The site on this DUF5625 domain-containing protein from Thermaceae posed a mixed chemical problem. Its strands and loops set charged arginines, an aspartate and a lysine among glycines, prolines and hydrophobic side chains, so an antibody Fv had to satisfy polar groups while also covering nonpolar surface. All structures and binding effects described here were computed with a model, and none was measured.

Target sequence: MRTLLILAVLLGGLYLYAENFGLAIGAPPFIPVYYWKYTGTATKQLRVSGIADSVKIMLSGGLSEGSVTIELRQGGQLVSTPKTYTGTFKDQLQYRVSPGLYDIVFRIERAKGSVRYDWVSTKFDPY

Starting Fv: VH: EVQLQQSGTVLARPGASVKMSCKASGYTFTNYNMHWVKQRPGQGLEWIGTIVPENGHASYNQKFKGKAKLTAVTSASTAYMEVSSLTNEDSAVYYCTRGDYSRSSIVSYWGQGTSVTVSS VL: DVLMTQTPLSLPVSLGDQASISCRSSQSLLSDDGNNYLEWYLQKPGQSPKLLIYKASSRASGVPDRFSGSGSGTDFTLKISRVEAEDLGVYYCFQYHDTLTFGGGTKLEIK

Computed backbone of the complex, before any changes:
């Protein structure tokens, strides 16, 4: 009885939090990110070194509401034009880059749904 | 064969700017980044910056931000570097370089160098 | 920034001698892929630098087997087993693990 009551209070609290502040749960690139009315920004750093000359960003998923915008930045400056996704999508972005440390910025706006993200530095392959 | 042909010797006055070129041949220009390196007489090598010809993005050694500007014209397979506000410290040989991805090397191919002399 | 320290600054030798040049980095150059992103270059007077060794130990095409590179992490060595007249010049180590940095150079010259 006490265990079930504690669980119910925790679940109710989580629901109220998600309804009022939004929620994002996941572990990219390993686990998809699940969004419930979420607005926020996540940043992942990626080092481009050795013979790598591109950054590849892969995403797939579905949003019943809201959007996700992908930005690639170096030292705060945009490397490329941001790209925004709504609805259902599966896409691969590839950007040619110089060696250095980059920020992949995931800008989420009132999103509800799930998205699987992955990213890598690699040698450019036009085919 | 990969060739990087650089523009000729420049004599310049202090405070002027110089724009030098590096014309690439023997490969697809937009498939490779191009690096610029400075060497003062009797001194070592310094990386200035790197240009991505496909999209014009450039990264710079912090020492050269505001001093050097890297650009590329893809239709001409040519990279450019402009060095501004010249002083005696800018008198050097400037090289363009390209990597060789088959050897996992980033500065394998070198131009012949452009000599810049700044005199009053 | 990664500092690259070469020693010695000048290395006088007799032809036929073995020469050894050291390069030390302020950070490990060993990447997650198991490669050390360190190169060795020779610059002869009046010429642009030429690649000798890439990934710390691999000889570039056309480089004689008397040149060998070794080391990992922060300490690297270039050895020349039998110095010839064409080997004279300034040797540079170069890293591209984090930004791009050259060592200060080692002048190989005749005693």
């Amino acid at each position: 009885m006490r265990t079930l009551l504690i669980l119910a209070v925790l679940l109710g609290g989580l629901y109220l939090y998600a309804e009022n502040f939004g929620l994002a749960i996941g572990a990219p690139p390993f686990i998809p990110v699940y969004y419930w009315k979420y607005t926020g920004t996540a940043t992942k750093q990626l080092r481009v070194s050795g013979i790598a000359d591109s950054v590849k960003i892969m995403l797939s998923g579905g949003l019943s509401e809201g959007s996700v915008t992908i930005e690639l930045r170096q030292g705060g400056q945009l490397v490329s034009t941001p790209k925004t996704y709504t609805g259902t999508f599966k896409d691969q972005l590839q950007y040619r880059v110089s060696p250095g440390l980059y920020d992949i910025v995931f800008r989420i706006e009132r999103a509800k749904g799930s998205v699987r993200y992955d990213w890598v530095s690699t040698k450019f392959d036009p085919y | 064969e990969v060739q990087l042909q650089q523009s000729g010797t420049v004599l310049a006055r202090p405070g002027a700017s110089v724009k030098m070129s590096c014309k690439a041949s023997g490969y697809t220009f937009t498939n490779y980044n191009m690096h610029w390196v400075k060497q003062r007489p009797g001194q070592g090598l310094e990386w200035i910056g790197t240009i991505v010809p496909e999209n014009g993005h450039a990264s710079y050694n912090q020492k050269f931000k505001g001093k050097a500007k890297l650009t590329a014209v893809t239709s001409a397979s040519t990279a450019y570097m402009e060095v501004s506000s010249l002083t005696n410290e800018d008198s050097a040989v400037y090289y363009c370089t390209r990597g060789d991805y088959s050897r996992s090397s980033i500065v394998s191919y070198w131009g012949q160098g452009t000599s810049v002399t700044v005199s009053s | 920034d990664v500092l690259m320290t070469q020693t010695p600054l000048s290395l006088p030798v007799s032809l036929g001698d073995q020469a050894s040049i050291s390069c030390r980095s302020s950070q490990s150059l060993l990447s997650d892929d198991g490669n050390n992103y360190l190169e060795w270059y020779l610059q002869k007077p009046g010429q642009s630098p030429k690649l000798l060794i890439y990934k710390a130990s691999s000889r570039a095409s056309g480089v004689p087997d008397r040149f060998s590179g070794s080391g990992s992490g922060t300490d690297f060595t270039l050895k020349i087993s039998r110095v010839e007249a064409e080997d004279l010049g300034v040797y540079y180590c170069f890293q591209y693990h984090d930004t791009l940095t050259f060592g200060g150079g080692t002048k190989l010259e005749i005693k």

Numbering runs sequentially along each chain rather than by an antibody scheme. Residues marked heavy or light belong to the Fv.

In the starting model, heavy CDR-H1 and CDR-H2 lay along target R96, V97 and S98, making hydrogen bonds and a salt bridge from heavy E54 to target R96. Heavy Y101 in CDR-H3 reached target D53 and K123. Light Y37 and Y96 rested against target G50, and light D98 paired with target R47. Each mutant was built on, and compared with, the best design so far, called the parent sequence.

I'd call the first mutant, heavy N31Y in CDR-H1, a winner for predicted binding. The asparagine had hydrogen-bonded to target R96 through its backbone. Tyrosine preserved that bond and laid its ring against target F124 and P126. Aromatic rings sit well on phenylalanine and proline, so the gain likely came from covering nonpolar surface at no cost in hydrogen bonding. The edit entered the parent sequence.

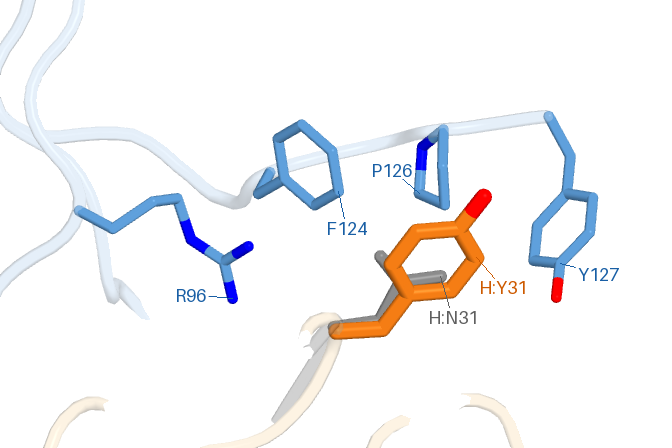
Heavy N31Y near target R96, F124, P126 and Y127, with the old side chain gray, the new one orange and target residues blue. These views use one predicted model apiece and draw its polar contacts as dashes; some don't hold up in repeat predictions, and the text doesn't count them.

Per the model, heavy R103K/light H97Y probably boosted affinity. Neither arginine nor lysine at heavy 103, in CDR-H3, held a steady target contact. In CDR-L3, light H97 had only grazed target R47 and S49, whereas tyrosine settled against R47, whose flat guanidinium group suits an aromatic partner. Contact with target I51 also passed from heavy S104 to heavy Y101. The new tyrosine was the more visible explanation, but the paired edits could not be credited separately. Both were carried forward.

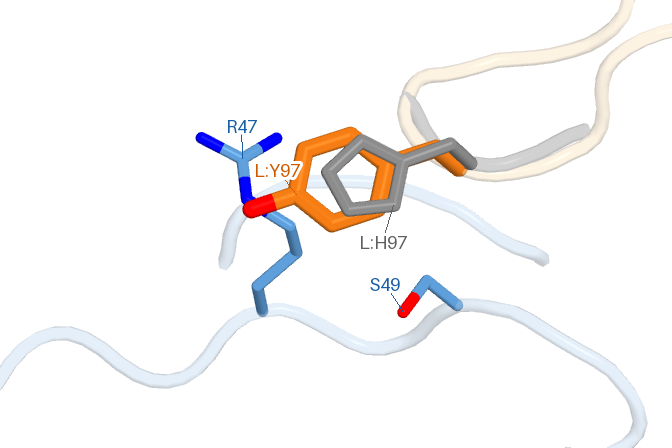
Light H97Y beside target R47 and S49.

The heavy D100L mutant bound the target worse, probably. This CDR-H3 position was peripheral with either side chain: aspartate brushed target I51, and leucine brushed target K123. Its neighbor, heavy Y101, however, lost its hydrogen bond to target D53 and its packing against D53 and K123. A new salt bridge from heavy K103 to target D125 evidently did not compensate. I inferred that the aspartate helped position the loop, and it stayed.

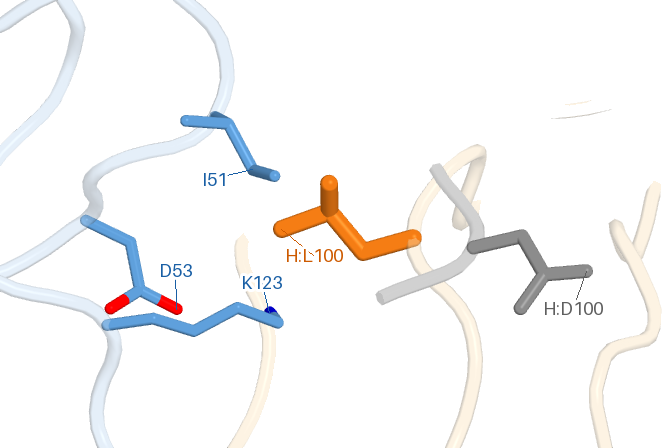
Heavy D100L with target I51, D53 and K123.

As a variant of the parent sequence, light Y97T was a weaker binder in the model. Threonine gave up the ring's contact with target R47 and made a backbone-to-backbone hydrogen bond with target G50. Light D98 gained packing against target R47 and heavy Y31 against target Y127, while heavy S59 lost a hydrogen bond to target Q74. This single edit supported the idea that a broad ring against the arginine was useful, and tyrosine was retained.

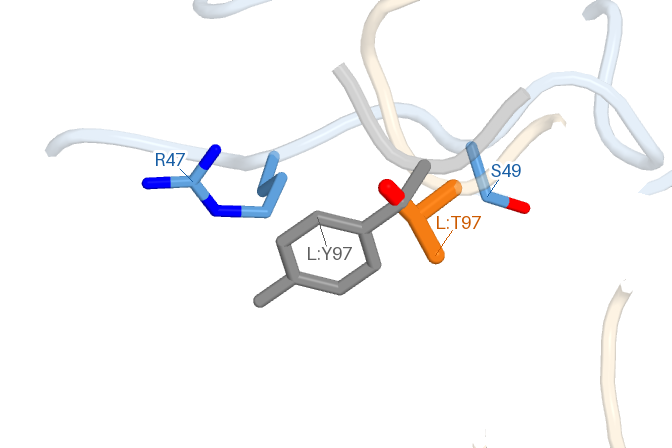
Light Y97T next to target R47 and S49.

For the Fv in complex with the target, light T99Y was predicted to be an affinity-enhancing change. Threonine at this CDR-L3 position had no lasting contact, but tyrosine reached target P99 and G100. Proline and glycine offer a compact surface that a ring can cover, which plausibly explained the gain. Elsewhere, heavy H57 added contacts with target Q74 and S98, and heavy Y31 with target Y127. Heavy Y101 slipped off target I51 and K123, and light Y37 off target G50. The edit was kept.

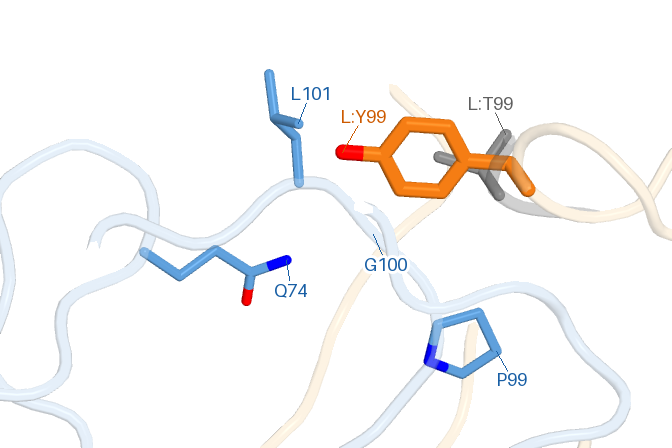
Light T99Y with target Q74, P99, G100 and L101.

I'd call heavy T30R neutral for predicted binding. Threonine in CDR-H1 had hydrogen-bonded to target R96 through its backbone, whereas arginine made only glancing contact there. Heavy Y101 also lost its hydrogen bond to target D53. The contacts did not explain why these losses cost so little. The parent sequence stayed as it was.

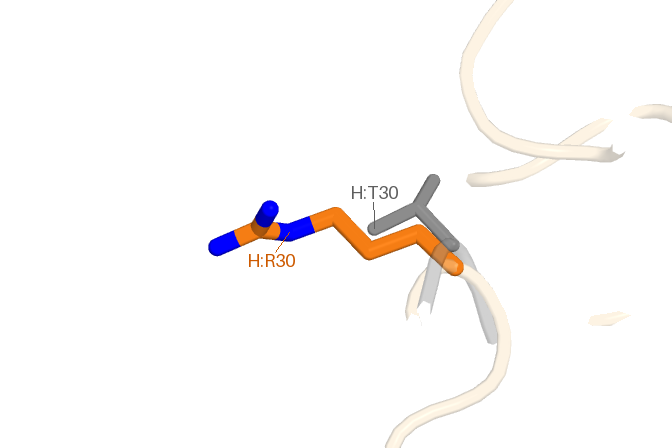
Heavy T30R, with no target residue near enough to be drawn.

Per the model, heavy Y32R probably raised affinity. The CDR-H1 tyrosine had scarcely met target R96. Arginine formed a hydrogen bond to the backbone of target F124, although it also brought its positive charge close to target R96. A long hydrogen-bond donor can reach a backbone carbonyl that a rigid ring cannot, and that benefit apparently outweighed any repulsion. The edit joined the parent sequence.

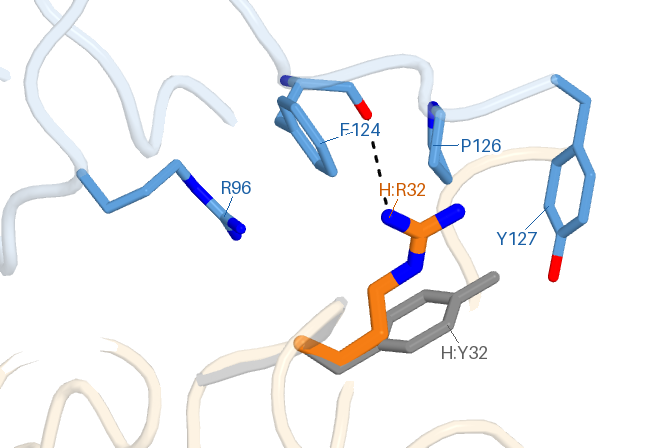
Heavy Y32R among target R96, F124, P126 and Y127.

The heavy H57Y mutant bound the target about equally, probably. Histidine in CDR-H2 had hydrogen-bonded to target Q74, S98 and Y102 and nestled against Q74, V79 and Y102. Tyrosine kept only the V79 contact, while light Y37 picked up target I51. The even result was not obvious from the contacts, though it suggested that the histidine's polar network was not essential. Histidine remained.

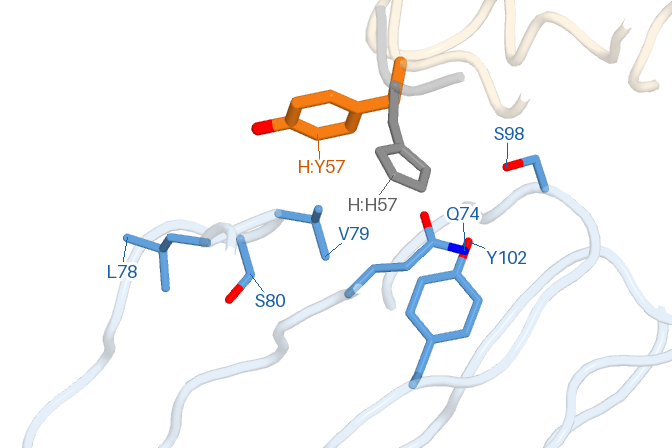
Heavy H57Y with target Q74, L78, V79, S80, S98 and Y102.

As a variant of the parent sequence, light Y96S was predicted to be a stronger binder. The CDR-L3 tyrosine had both leaned on target G50 and made a backbone-to-backbone hydrogen bond with it. Serine kept the bond and shed the packing. No new contact accounted for the improvement, but a smaller side chain may have let the two backbones meet with less crowding. Serine was carried forward.

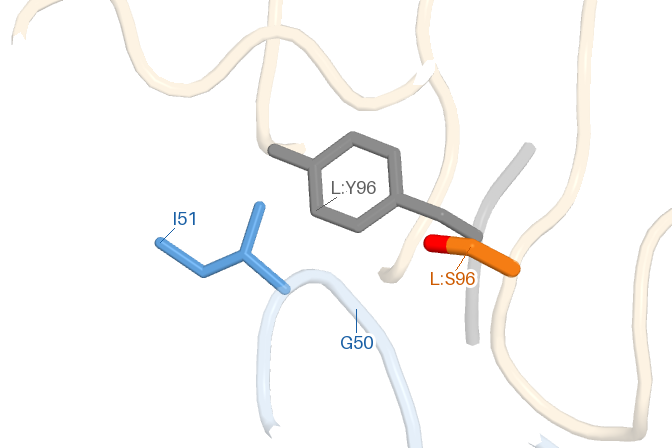
Light Y96S beside target G50 and I51.

For the modelled complex, heavy S59N was an affinity-reducing change. This CDR-H2 serine had hydrogen-bonded to target Q74, S98 and the backbone of P99, with its own backbone also bonding to S98. Asparagine lost that last bond, kept the others, and added a hydrogen bond to target Y102 and packing against S98. Nearby heavy H57 lost its packing against target Q74 and its bond to target S98. The larger amide seemed to disturb a closely fitted polar network, and the edit was dropped.

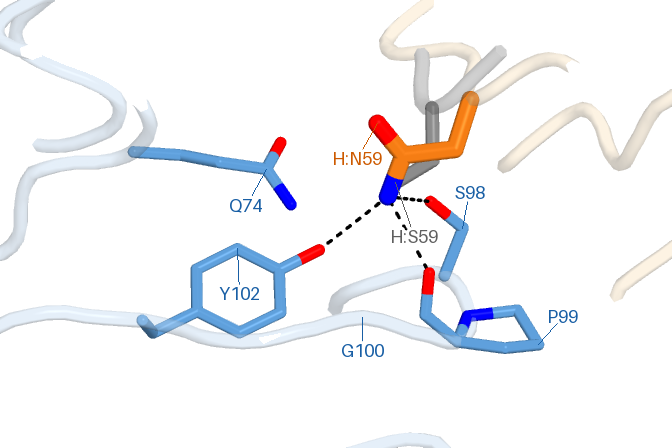
Heavy S59N with target Q74, S98, P99, G100 and Y102.

I'd call heavy V52N/light Y99V a loser for predicted binding, by a wide margin. Heavy V52 in CDR-H2 had spanned target R96, V97 and S98. Asparagine touched only R96, though it hydrogen-bonded to that residue's backbone. Valine at light 99 left target G100 and hardly reached P99. Heavy T50 and H57 lost packing against target S98 and Q74, respectively, and heavy R32 no longer sat close to target R96. Reduced nonpolar coverage at both sites was a reasonable explanation, but the blame could not be divided. Neither edit was kept.

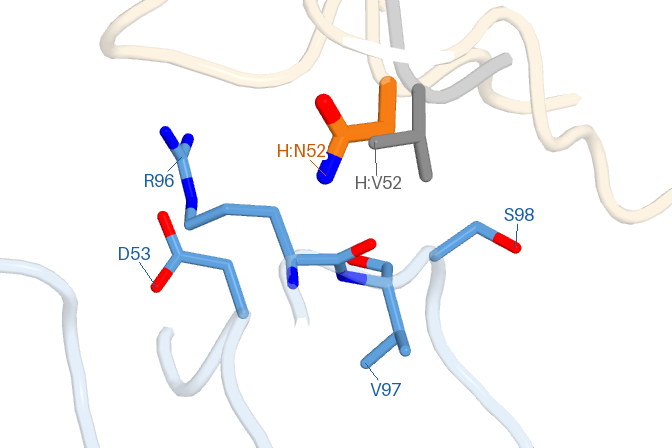
Heavy V52N near target D53, R96, V97 and S98.

Per the model, heavy S59Y probably lowered affinity sharply. Tyrosine replaced the serine's whole hydrogen-bond network with packing against target V97, S98 and Y102. Around it, heavy T50 lost target P99, heavy V52 lost target S98, and heavy N55 lost its bond to the backbone of target R96. A salt bridge from heavy E54 to target R96 and hydrogen bonds from light Y97 to target R47 did not rescue it. Together with the asparagine result, this suggested that the position had little room to spare. Serine stayed.

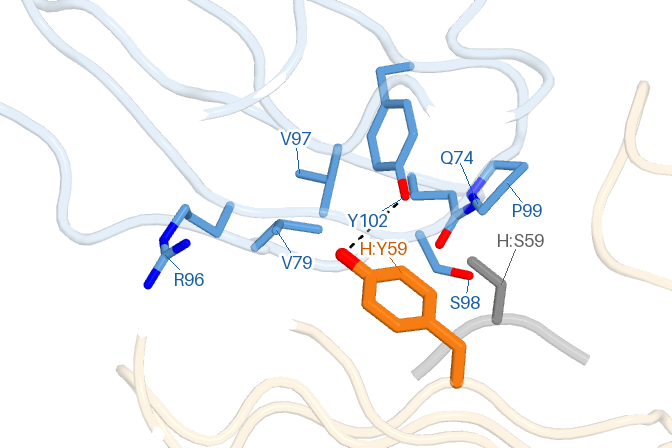
Heavy S59Y among target Q74, V79, R96, V97, S98, P99 and Y102.

The heavy A58G mutant probably bound about as well as the parent sequence. Alanine and glycine alike only skimmed target Q74 and S98, so this CDR-H2 methyl group appeared to contribute little. The edit was not adopted.

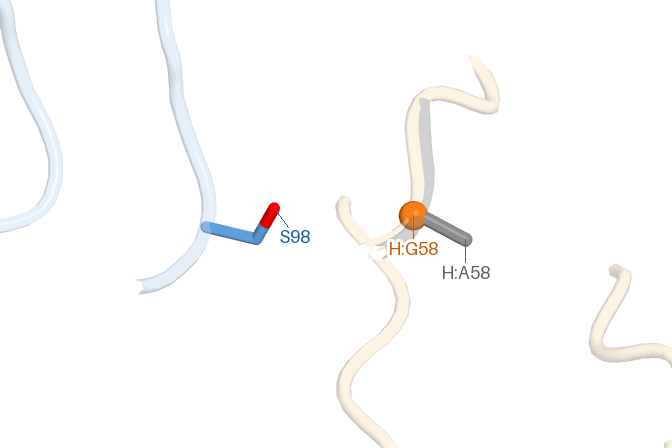
Heavy A58G next to target S98.

As a variant of the parent sequence, light L100I was computed to be a similarly effective binder. Leucine in CDR-L3 had rested against target P99, and its isomer made only faint contact. The difference in branching seemed to matter little, and leucine remained.

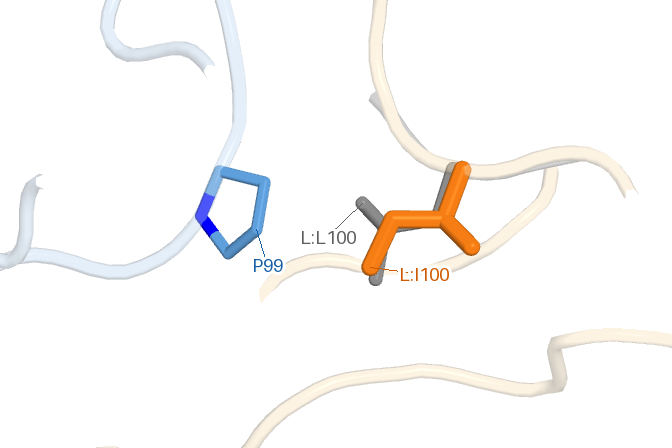
Light L100I beside target P99.

The best design overall was therefore the one obtained with light Y96S, carrying heavy N31Y/Y32R/R103K and light Y96S/H97Y/T99Y. It was predicted to bind far better than the starting Fv, and its interface was modelled with confidence.

Final Fv: VH: EVQLQQSGTVLARPGASVKMSCKASGYTFTYRNMHWVKQRPGQGLEWIGTIVPENGHASYNQKFKGKAKLTAVTSASTAYMEVSSLTNEDSAVYYCTRGDYSKSSIVSYWGQGTSVTVSS VL: DVLMTQTPLSLPVSLGDQASISCRSSQSLLSDDGNNYLEWYLQKPGQSPKLLIYKASSRASGVPDRFSGSGSGTDFTLKISRVEAEDLGVYYCFQSYDYLTFGGGTKLEIK

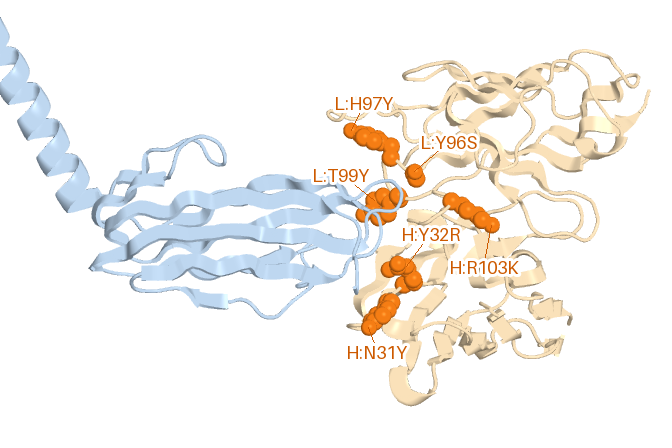
The whole final complex, with the target pale blue, the Fv pale orange and side chains that differ from the start shown as orange spheres.

The predictions favored a binder that gripped target R96 through P99 with heavy CDR-H1 and CDR-H2 and added aromatic cover around that stretch. Tyrosine suited heavy 31 against target F124 and P126, light 97 against target R47, and light 99 against target P99 and G100. Arginine at heavy 32 supplied a long donor for the target F124 backbone, and light D98 kept its salt bridge with target R47 in the final model. Small serines were preferred at heavy 59, within the polar network around target Q74 and S98, and at light 96, where the backbone met target G50. The edits tried at heavy 30, 57 and 58 and light 100 offered no predicted gain. The model argued against enlarging heavy 59, replacing heavy D100 with leucine, trading the light 97 ring for threonine, or making heavy 52 polar while shrinking light 99.